Interviewer: The target is the FAD-binding FR-type domain of the electron transfer subunit of dihydroorotate dehydrogenase B (NAD(+)) from Bacillus anthracis.

Target sequence: MQKQNMIVVNQKEIAKNIYELVLQGTLVQQMNEPGQFVHIKVAEGIAPLLRRPISICNVDQEKNEFTMLYRAEGQGTKTLATRKQGEMVDVLGPLGHGFPV

Starting nanobody, numbered sequentially along the chain: EVQLVESGGGLVQAGGSLRLFCAASGFTFSERLTAWLRQAPGKRREWVAYIDPEGSTDYADSVRDRFTISRDNAKNTVSLQMNSLKPEDTAIYFCAALEDNPGGPPGSGSLQPHWGQGTQVTVSS

In silico complex, binder last:
Amino acid sequence: MQKQNMIVVNQKEIAKNIYELVLQGTLVQQMNEPGQFVHIKVAEGIAPLLRRPISICNVDQEKNEFTMLYRAEGQGTKTLATRKQGEMVDVLGPLGHGFPV
Amino acid sequence: EVQLVESGGGLVQAGGSLRLFCAASGFTFSERLTAWLRQAPGKRREWVAYIDPEGSTDYADSVRDRFTISRDNAKNTVSLQMNSLKPEDTAIYFCAALEDNPGGPPGSGSLQPHWGQGTQVTVSS
Repeated sequence: MQKQNMIVVNQKEIAKNIYELVLQGTLVQQMNEPGQFVHIKVAEGIAPLLRRPISICNVDQEKNEFTMLYRAEGQGTKTLATRKQGEMVDVLGPLGHGFPV
Repeated sequence: EVQLVESGGGLVQAGGSLRLFCAASGFTFSERLTAWLRQAPGKRREWVAYIDPEGSTDYADSVRDRFTISRDNAKNTVSLQMNSLKPEDTAIYFCAALEDNPGGPPGSGSLQPHWGQGTQVTVSS
């Protein structure tokens, strides 16, 4: 488990208030089990409530990229949805165990 | 158990039409945002069309006016009518349903897609 500022590769609204966010960084090398998640910092500050748990939807370890899907309903996730290519997102993880075999 | 099964793919000549179908078990399409996605060789999965629980639809610009998503609540199926097909439409097509808060901590906004194995569409020139 590690904290890393990860680079936004792409973010787009794929449906009303639903965003696909692709992040890049070496943390992706630790993402090797389905069902893992991350804690994303959605607001400035140091309080733990400024982070949201979001599932890892897809992983490309060759490119050091992972994808997450989320609904931008609250102010924190609406702020996250404003991040553009080249900006940084504070990521803590990976967390959780993979799905049982 | 949630399962999605896509069907209706195949080989078609450019300018032709094809209709894809998605059947679900273990949940109801009318309760979830449902989408069609596609993945061409060497490319990322692309969102093509979606339909929400209220029946509202939208499309990627690349397929707007050529593709139509629809839902049959009685049969619990979603379909994608594809007209004026182009070689660029060649891909594996996936039906997806989005699950809100998939057993994770509440209030996260996290979404988990469920999708099947896909159906191949090949458009020849």

Designer: All structures and binding effects here are computed predictions, not measurements.

Interviewer: The first round puts aspartate in place of Asn101, in the binder's CDR3. What happens?

Designer: It scores below the starting design. Asn101 has no steady contact with the target, and the variant cannot be placed reliably, so the contacts don't explain the drop. The starting design remains the current lead.

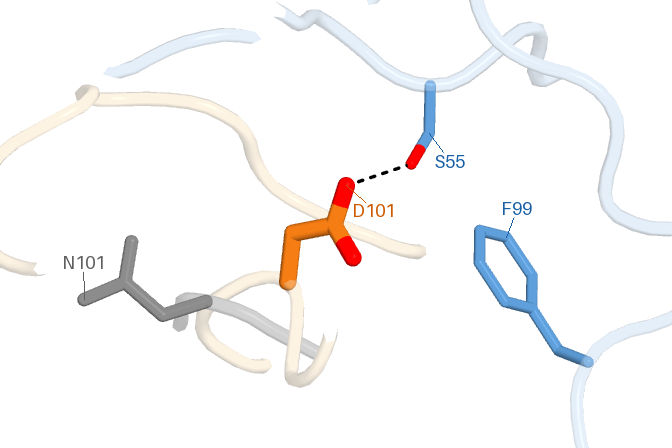
Aspartate in place of Asn101 with target Ser55 and Phe99, showing the old side chain in gray, the new in orange and target residues in blue. Dashes in these pictures mark polar contacts in a single prediction; only those that persist from model to model count as bonds in the text.

Interviewer: What about tryptophan in place of both Leu33 in CDR1 and Gly107 in CDR3?

Designer: That is expected to be a weaker binder. Leu33 grazes target Ala15 and Ile18, and Gly107 grazes target Arg52. There may be too little room for such large rings, but the variant's pose is uncertain and neither edit can be singled out.

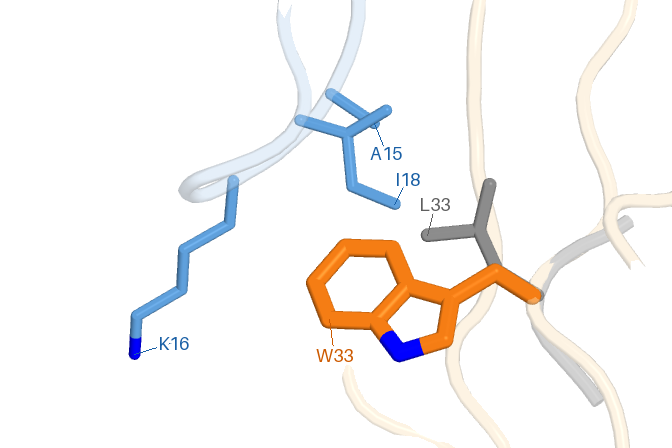
Tryptophan in place of Leu33, with target Ala15, Lys16 and Ile18.

Interviewer: And glycine in place of Leu98 with glutamate in place of Ser108, both in CDR3?

Designer: The pair scores far below the current lead. Leu98 rests against target Ile18, and Ser108 against target Pro53. No dependable pose emerges, but losing a hydrophobic side chain and bringing a charge to a nonpolar ring could both be costly.

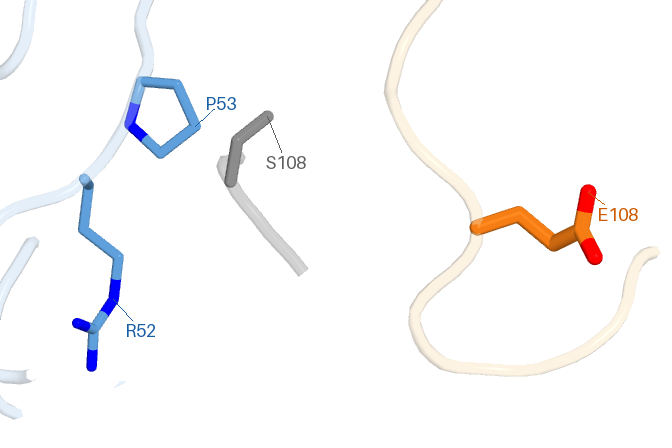
Glutamate in place of Ser108, laid onto the earlier design's pose, with target Arg52 and Pro53.

Interviewer: Next is glutamine in place of Tyr50 in CDR2, with isoleucine in place of Leu98.

Designer: A weaker binder is expected. Tyr50 lies against target Ala15, and glutamine lacks its flat ring, while isoleucine reshapes the side chain that meets target Ile18. Either could loosen the fit, though the new contacts are unclear.

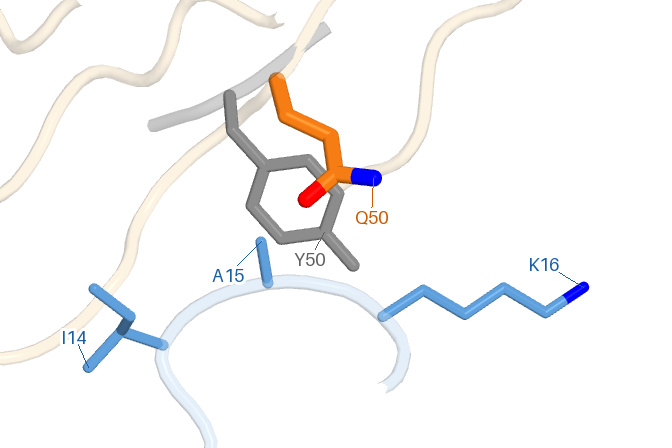
Glutamine in place of Tyr50, with target Ile14, Ala15 and Lys16.

Interviewer: How about aspartate in place of Glu54, lysine in place of Ser56 and alanine in place of Ser110?

Designer: Together they score below the current lead, with no reliable pose. The first two positions, in CDR2, have no lasting target contact. Ser110, in CDR3, sits against target Ile54 and hydrogen-bonds to both the backbone and side chain of target Ser55. Its lost hydroxyl is the natural suspect, though this round doesn't isolate it.

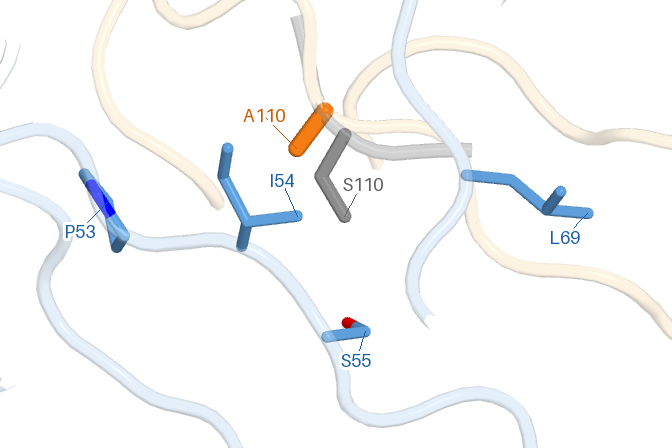
Alanine in place of Ser110, with target Pro53, Ile54, Ser55 and Leu69.

Interviewer: What does leucine in place of Gly104 do in CDR3?

Designer: It scores above the starting design and becomes the current lead. Glycine makes no steady contact, whereas leucine reaches target Phe37 and Pro53. The gain probably comes from covering those nonpolar rings with a hydrophobic side chain, shielding them from water.

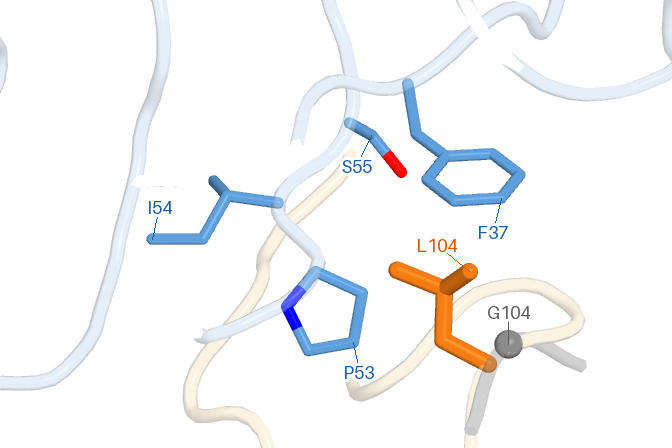
Leucine in place of Gly104, with target Phe37, Pro53, Ile54 and Ser55.

Interviewer: Then come leucine in place of Phe29, aspartate in place of Asn101 again, and isoleucine in place of Gln112.

Designer: This is expected to be a stronger binder, and all three edits carry forward. Asp101 now hydrogen-bonds to target Ser55, while binder Ser110 loses its bond to that side chain and keeps the one to the backbone. Position 29, in CDR1, stays out of contact, and position 112, in CDR3, only brushes Ser55 before and after. Since aspartate alone scores lower in the first round, its effect may depend on Leu104 or the accompanying edits. No single edit can take the credit.

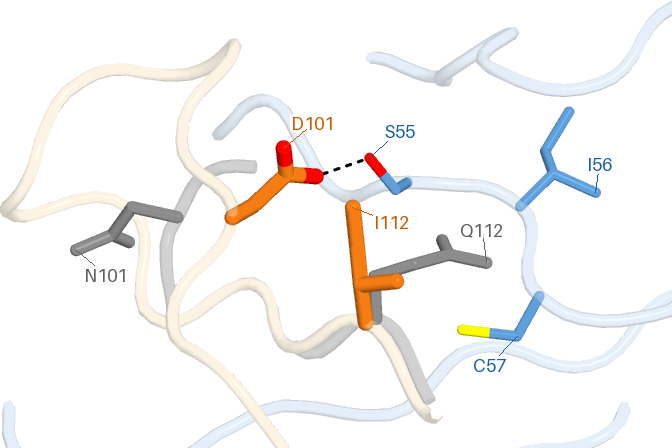
Aspartate in place of Asn101 and isoleucine in place of Gln112, with target Ser55, Ile56 and Cys57.

Interviewer: What follows from glycine in place of Leu104 and alanine in place of Ser110?

Designer: The variant scores far below the current lead. Leu104 by now covers target Phe37, Pro53 and Ile54, and glycine has no side chain to do that. Alanine cannot supply the hydroxyl that bonds to the backbone of target Ser55. Both losses plausibly matter, although the pose is unresolved.

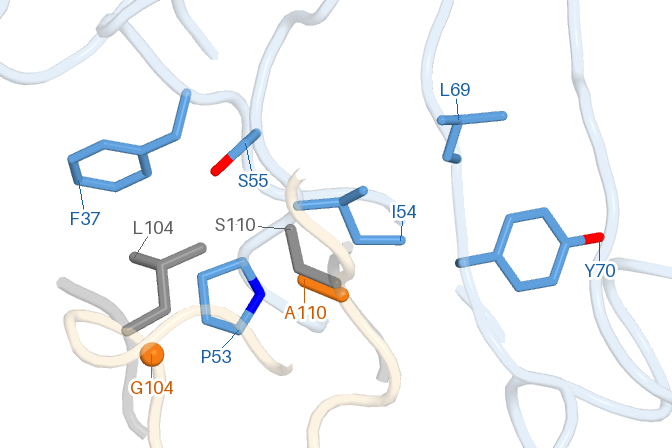
Alanine in place of Ser110 and glycine in place of Leu104, with target Phe37, Pro53, Ile54 and Ser55.

Interviewer: Take glutamine in place of Ser108, valine in place of Ser110 and tyrosine in place of Pro113, all in CDR3.

Designer: That is expected to be a much weaker binder. The serines fit against target Pro53 and Ile54, and Pro113 against target Cys57 and Leu69. Every replacement is larger, and valine also lacks the hydroxyl. Crowding is a reasonable guess, with no trustworthy pose to confirm it.

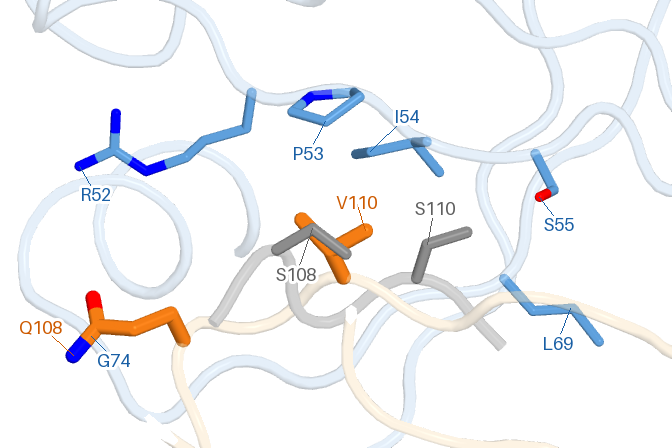
Valine in place of Ser110 and glutamine in place of Ser108, with target Arg52, Pro53, Ile54 and Ser55.

Interviewer: And glutamate in place of Leu104, with glycine in place of Ser110?

Designer: They score far below the current lead. Glu104 still meets target Pro53 but gives up Phe37 and Ile54. Gly110 only skims target Pro53, Ile54, Leu69 and Tyr70, and the bond to the Ser55 backbone is gone. A carboxylate probably suits the nonpolar patch poorly, and glycine may leave its own site underfilled.

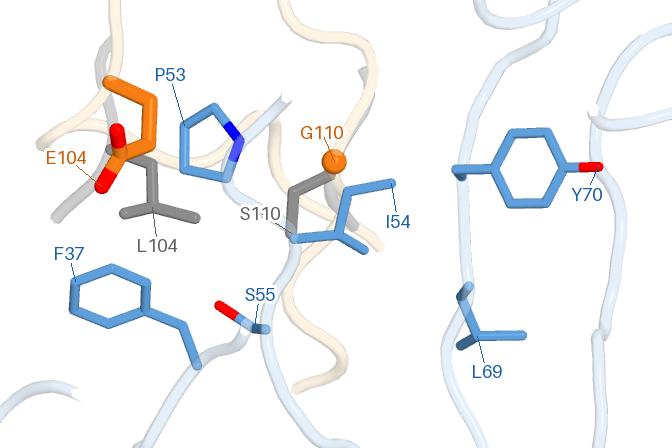
Glutamate in place of Leu104 and glycine in place of Ser110, with target Phe37, Pro53, Ile54 and Ser55.

Interviewer: This round combines asparagine in place of Asp58 in CDR2, glycine in place of Leu104 and alanine in place of Ser110.

Designer: A much weaker binder is expected, and its placement is uncertain. Asp58 has no steady target contact, and removing its charge doesn't rescue the other two edits, which again take away the leucine on target Phe37 and the hydroxyl at target Ser55.

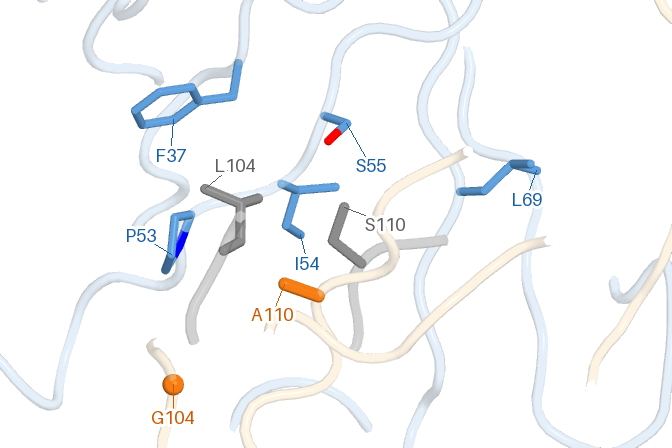
Alanine in place of Ser110 and glycine in place of Leu104, with target Phe37, Pro53, Ser55 and Leu69.

Interviewer: How does phenylalanine in place of Tyr50 fare?

Designer: It scores below the current lead, where Tyr50 both touches target Ala15 and hydrogen-bonds to the backbone of target Lys16. Phenylalanine lies against target Ile14 and Ala15 but cannot make that bond. Only the hydroxyl differs, so it appears to contribute something the ring cannot replace.

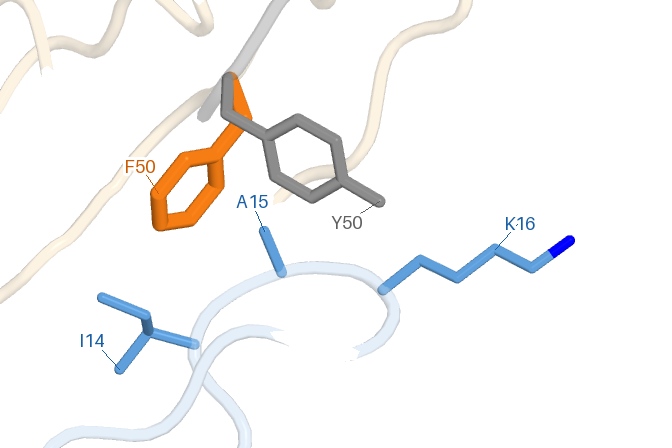
Phenylalanine in place of Tyr50, with target Ile14, Ala15 and Lys16.

Interviewer: And phenylalanine in place of Asp101?

Designer: That scores far below the current lead. Position 101 trades its hydrogen bond to target Ser55 for contact with target Phe37 and Pro53. Meanwhile, binder Leu104 loses target Phe37 and Ile54, and binder Ser110 loses Ile54 too. There are gains: binder Leu33 meets target Ile18, and binder Gly107 and Ser110 bond to the backbones of target Gly74 and Pro53, respectively. They apparently don't compensate for a ring that competes for the leucine's patch.

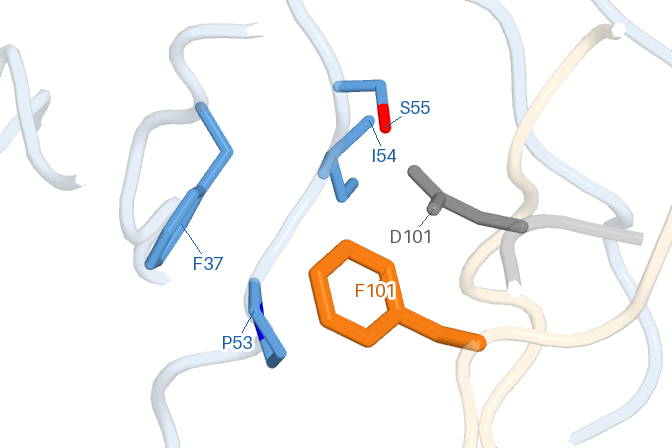
Phenylalanine in place of Asp101, with target Phe37, Pro53, Ile54 and Ser55.

Interviewer: What about histidine in place of Ser110?

Designer: It is expected to be a much weaker binder, and here the edit stands alone. No clear pose results. Histidine can form hydrogen bonds, but its ring is probably too large to sit against target Ile54 and address the Ser55 backbone as serine does.

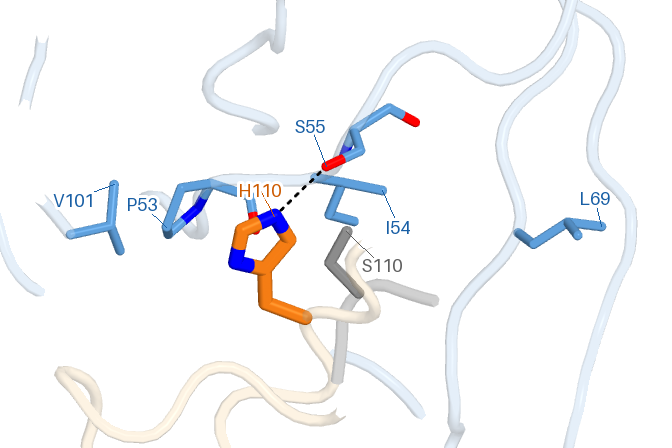
Histidine in place of Ser110, with target Pro53, Ile54, Ser55 and Leu69.

Interviewer: Now isoleucine in place of Leu98, with serine in place of Gly107.

Designer: The pair scores about level with the current lead and isn't kept. Ile98 exchanges packing on target Ile18 for glancing contact with Ile14 and Leu69, while position 107 goes from no steady contact to brushing target Arg52. Elsewhere, binder Leu104 gains target Ser55, binder Ile112 gains target Phe99, and binder Ser108 bonds to the backbone of target Pro53. Gains and losses may cancel.

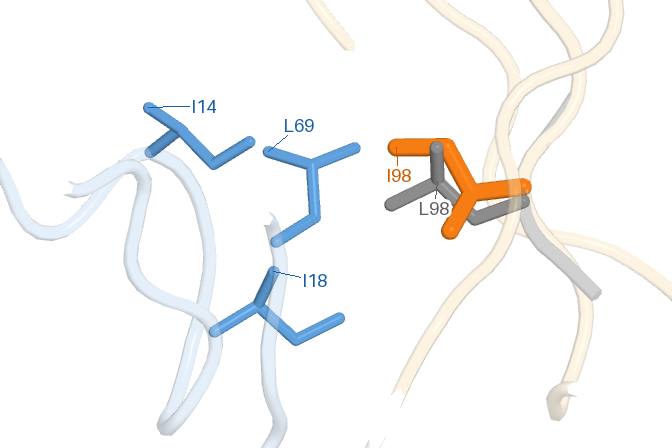
Isoleucine in place of Leu98, with target Ile14, Ile18 and Leu69.

Interviewer: What happens with tryptophan in place of Ser108 and leucine in place of Pro113?

Designer: The result scores far below the current lead and has no settled pose. Tryptophan may be too bulky beside target Pro53, and leucine gives up the compact, rigid ring that meets target Cys57 and Leu69. Their shares can't be separated.

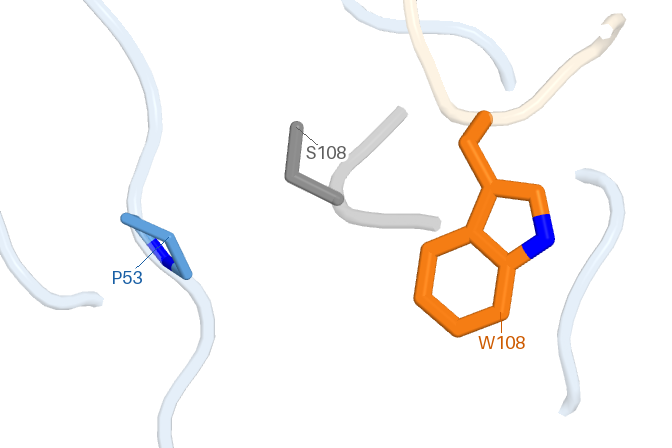
Tryptophan in place of Ser108, laid onto the earlier design's pose, with target Pro53.

Interviewer: And aspartate in place of Leu104, by itself?

Designer: A much weaker binder is expected. Leucine's packing against target Phe37, Pro53 and Ile54 shrinks to a faint touch on Pro53. Aspartate branches much like leucine but is charged and costly to take out of water, which suggests that this site needs hydrophobic surface.

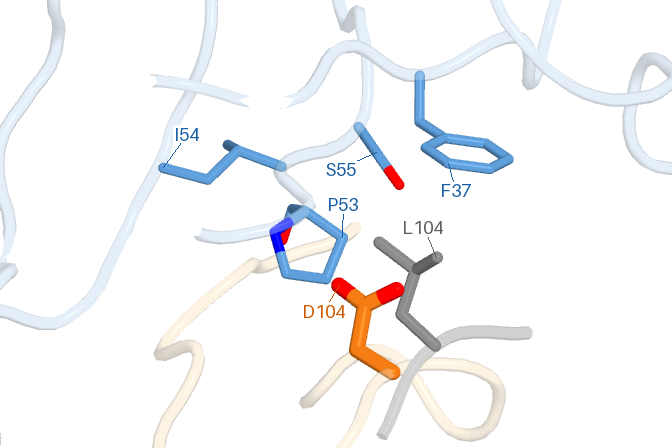
Aspartate in place of Leu104, with target Phe37, Pro53, Ile54 and Ser55.

Interviewer: How about arginine in place of Tyr50 and glutamate in place of Pro113?

Designer: They score far below the current lead. Flexible, charged side chains replace the tyrosine at target Ala15 and Lys16 and the proline at target Cys57 and Leu69. Those largely nonpolar contacts probably suit charges poorly, though the variant can't be positioned with confidence.

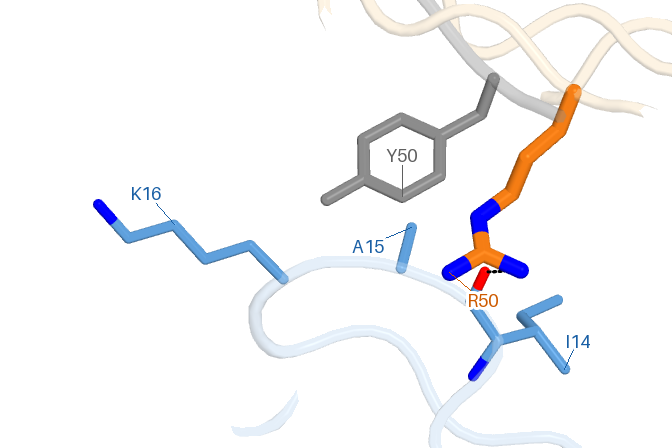
Arginine in place of Tyr50, with target Ile14, Ala15 and Lys16.

Interviewer: What of lysine in place of the binder's own Pro53, in CDR2, and valine in place of Gly103, in CDR3?

Designer: This is expected to be a stronger binder, and both edits are kept. Neither position has steady target contact before or after, so the contacts don't explain the gain. A change in loop flexibility is possible, but speculative.

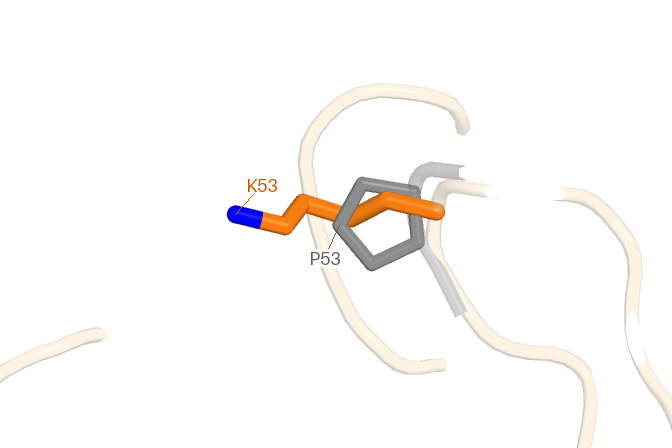
Lysine in place of the binder's Pro53, with no target residue close enough to draw.

Interviewer: Which design comes out best overall?

Designer: That one, which scores far above the start, with moderate confidence in its predicted interface. It carries Leu29, Lys53, Asp101, Val103, Leu104 and Ile112.

Final sequence: EVQLVESGGGLVQAGGSLRLFCAASGFTLSERLTAWLRQAPGKRREWVAYIDKEGSTDYADSVRDRFTISRDNAKNTVSLQMNSLKPEDTAIYFCAALEDDPVLPPGSGSLIPHWGQGTQVTVSS

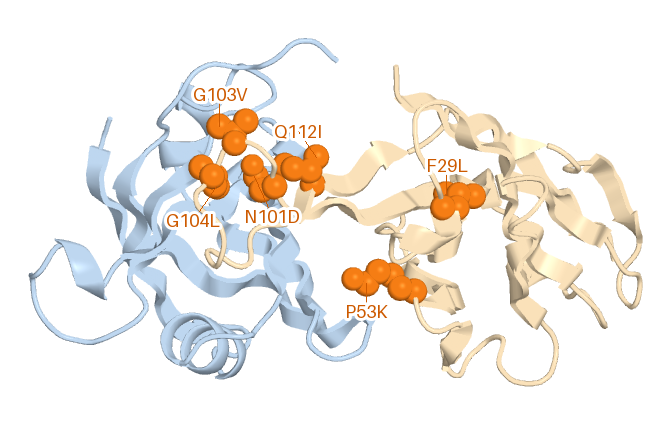
The whole final complex, with the target pale blue, the binder pale orange and side chains that differ from the start as orange spheres.

Interviewer: So what does this target want from a binder?

Designer: The predictions favor an interface carried mainly by CDR3. The clearest preferences are a hydrophobic leucine at 104, covering target Phe37, Pro53 and Ile54, and a small serine at 110, bonding to the backbone of target Ser55. In that setting, aspartate at 101 bonds to Ser55 and is favored over phenylalanine. In CDR2, tyrosine at 50 offers a ring to target Ile14 and Ala15 and a hydroxyl to the Lys16 backbone. Keeping an aliphatic residue at 98, serine at 108 and proline at 113 also looks favorable, though that rests on combined edits.

Other modelled contacts go untested. In CDR3, Asp100 forms a salt bridge with target Arg71, Gly109 and Leu111 pair backbone to backbone with target Arg71 and Leu69, Leu111 also lies against target Ile18, Leu69 and Tyr70, and Pro105 meets target Pro53. In the framework, Trp47 covers target Ile14 and Leu69 and bonds to Glu20, while Arg44 pairs with target Glu65 despite the like charge of target Lys63 nearby.

The predictions disfavor negative charge at 104, a competing ring at 101, and replacing the serine at 110 or the tyrosine at 50. Less certainly, they disfavor bulk or charge at 108 and 113.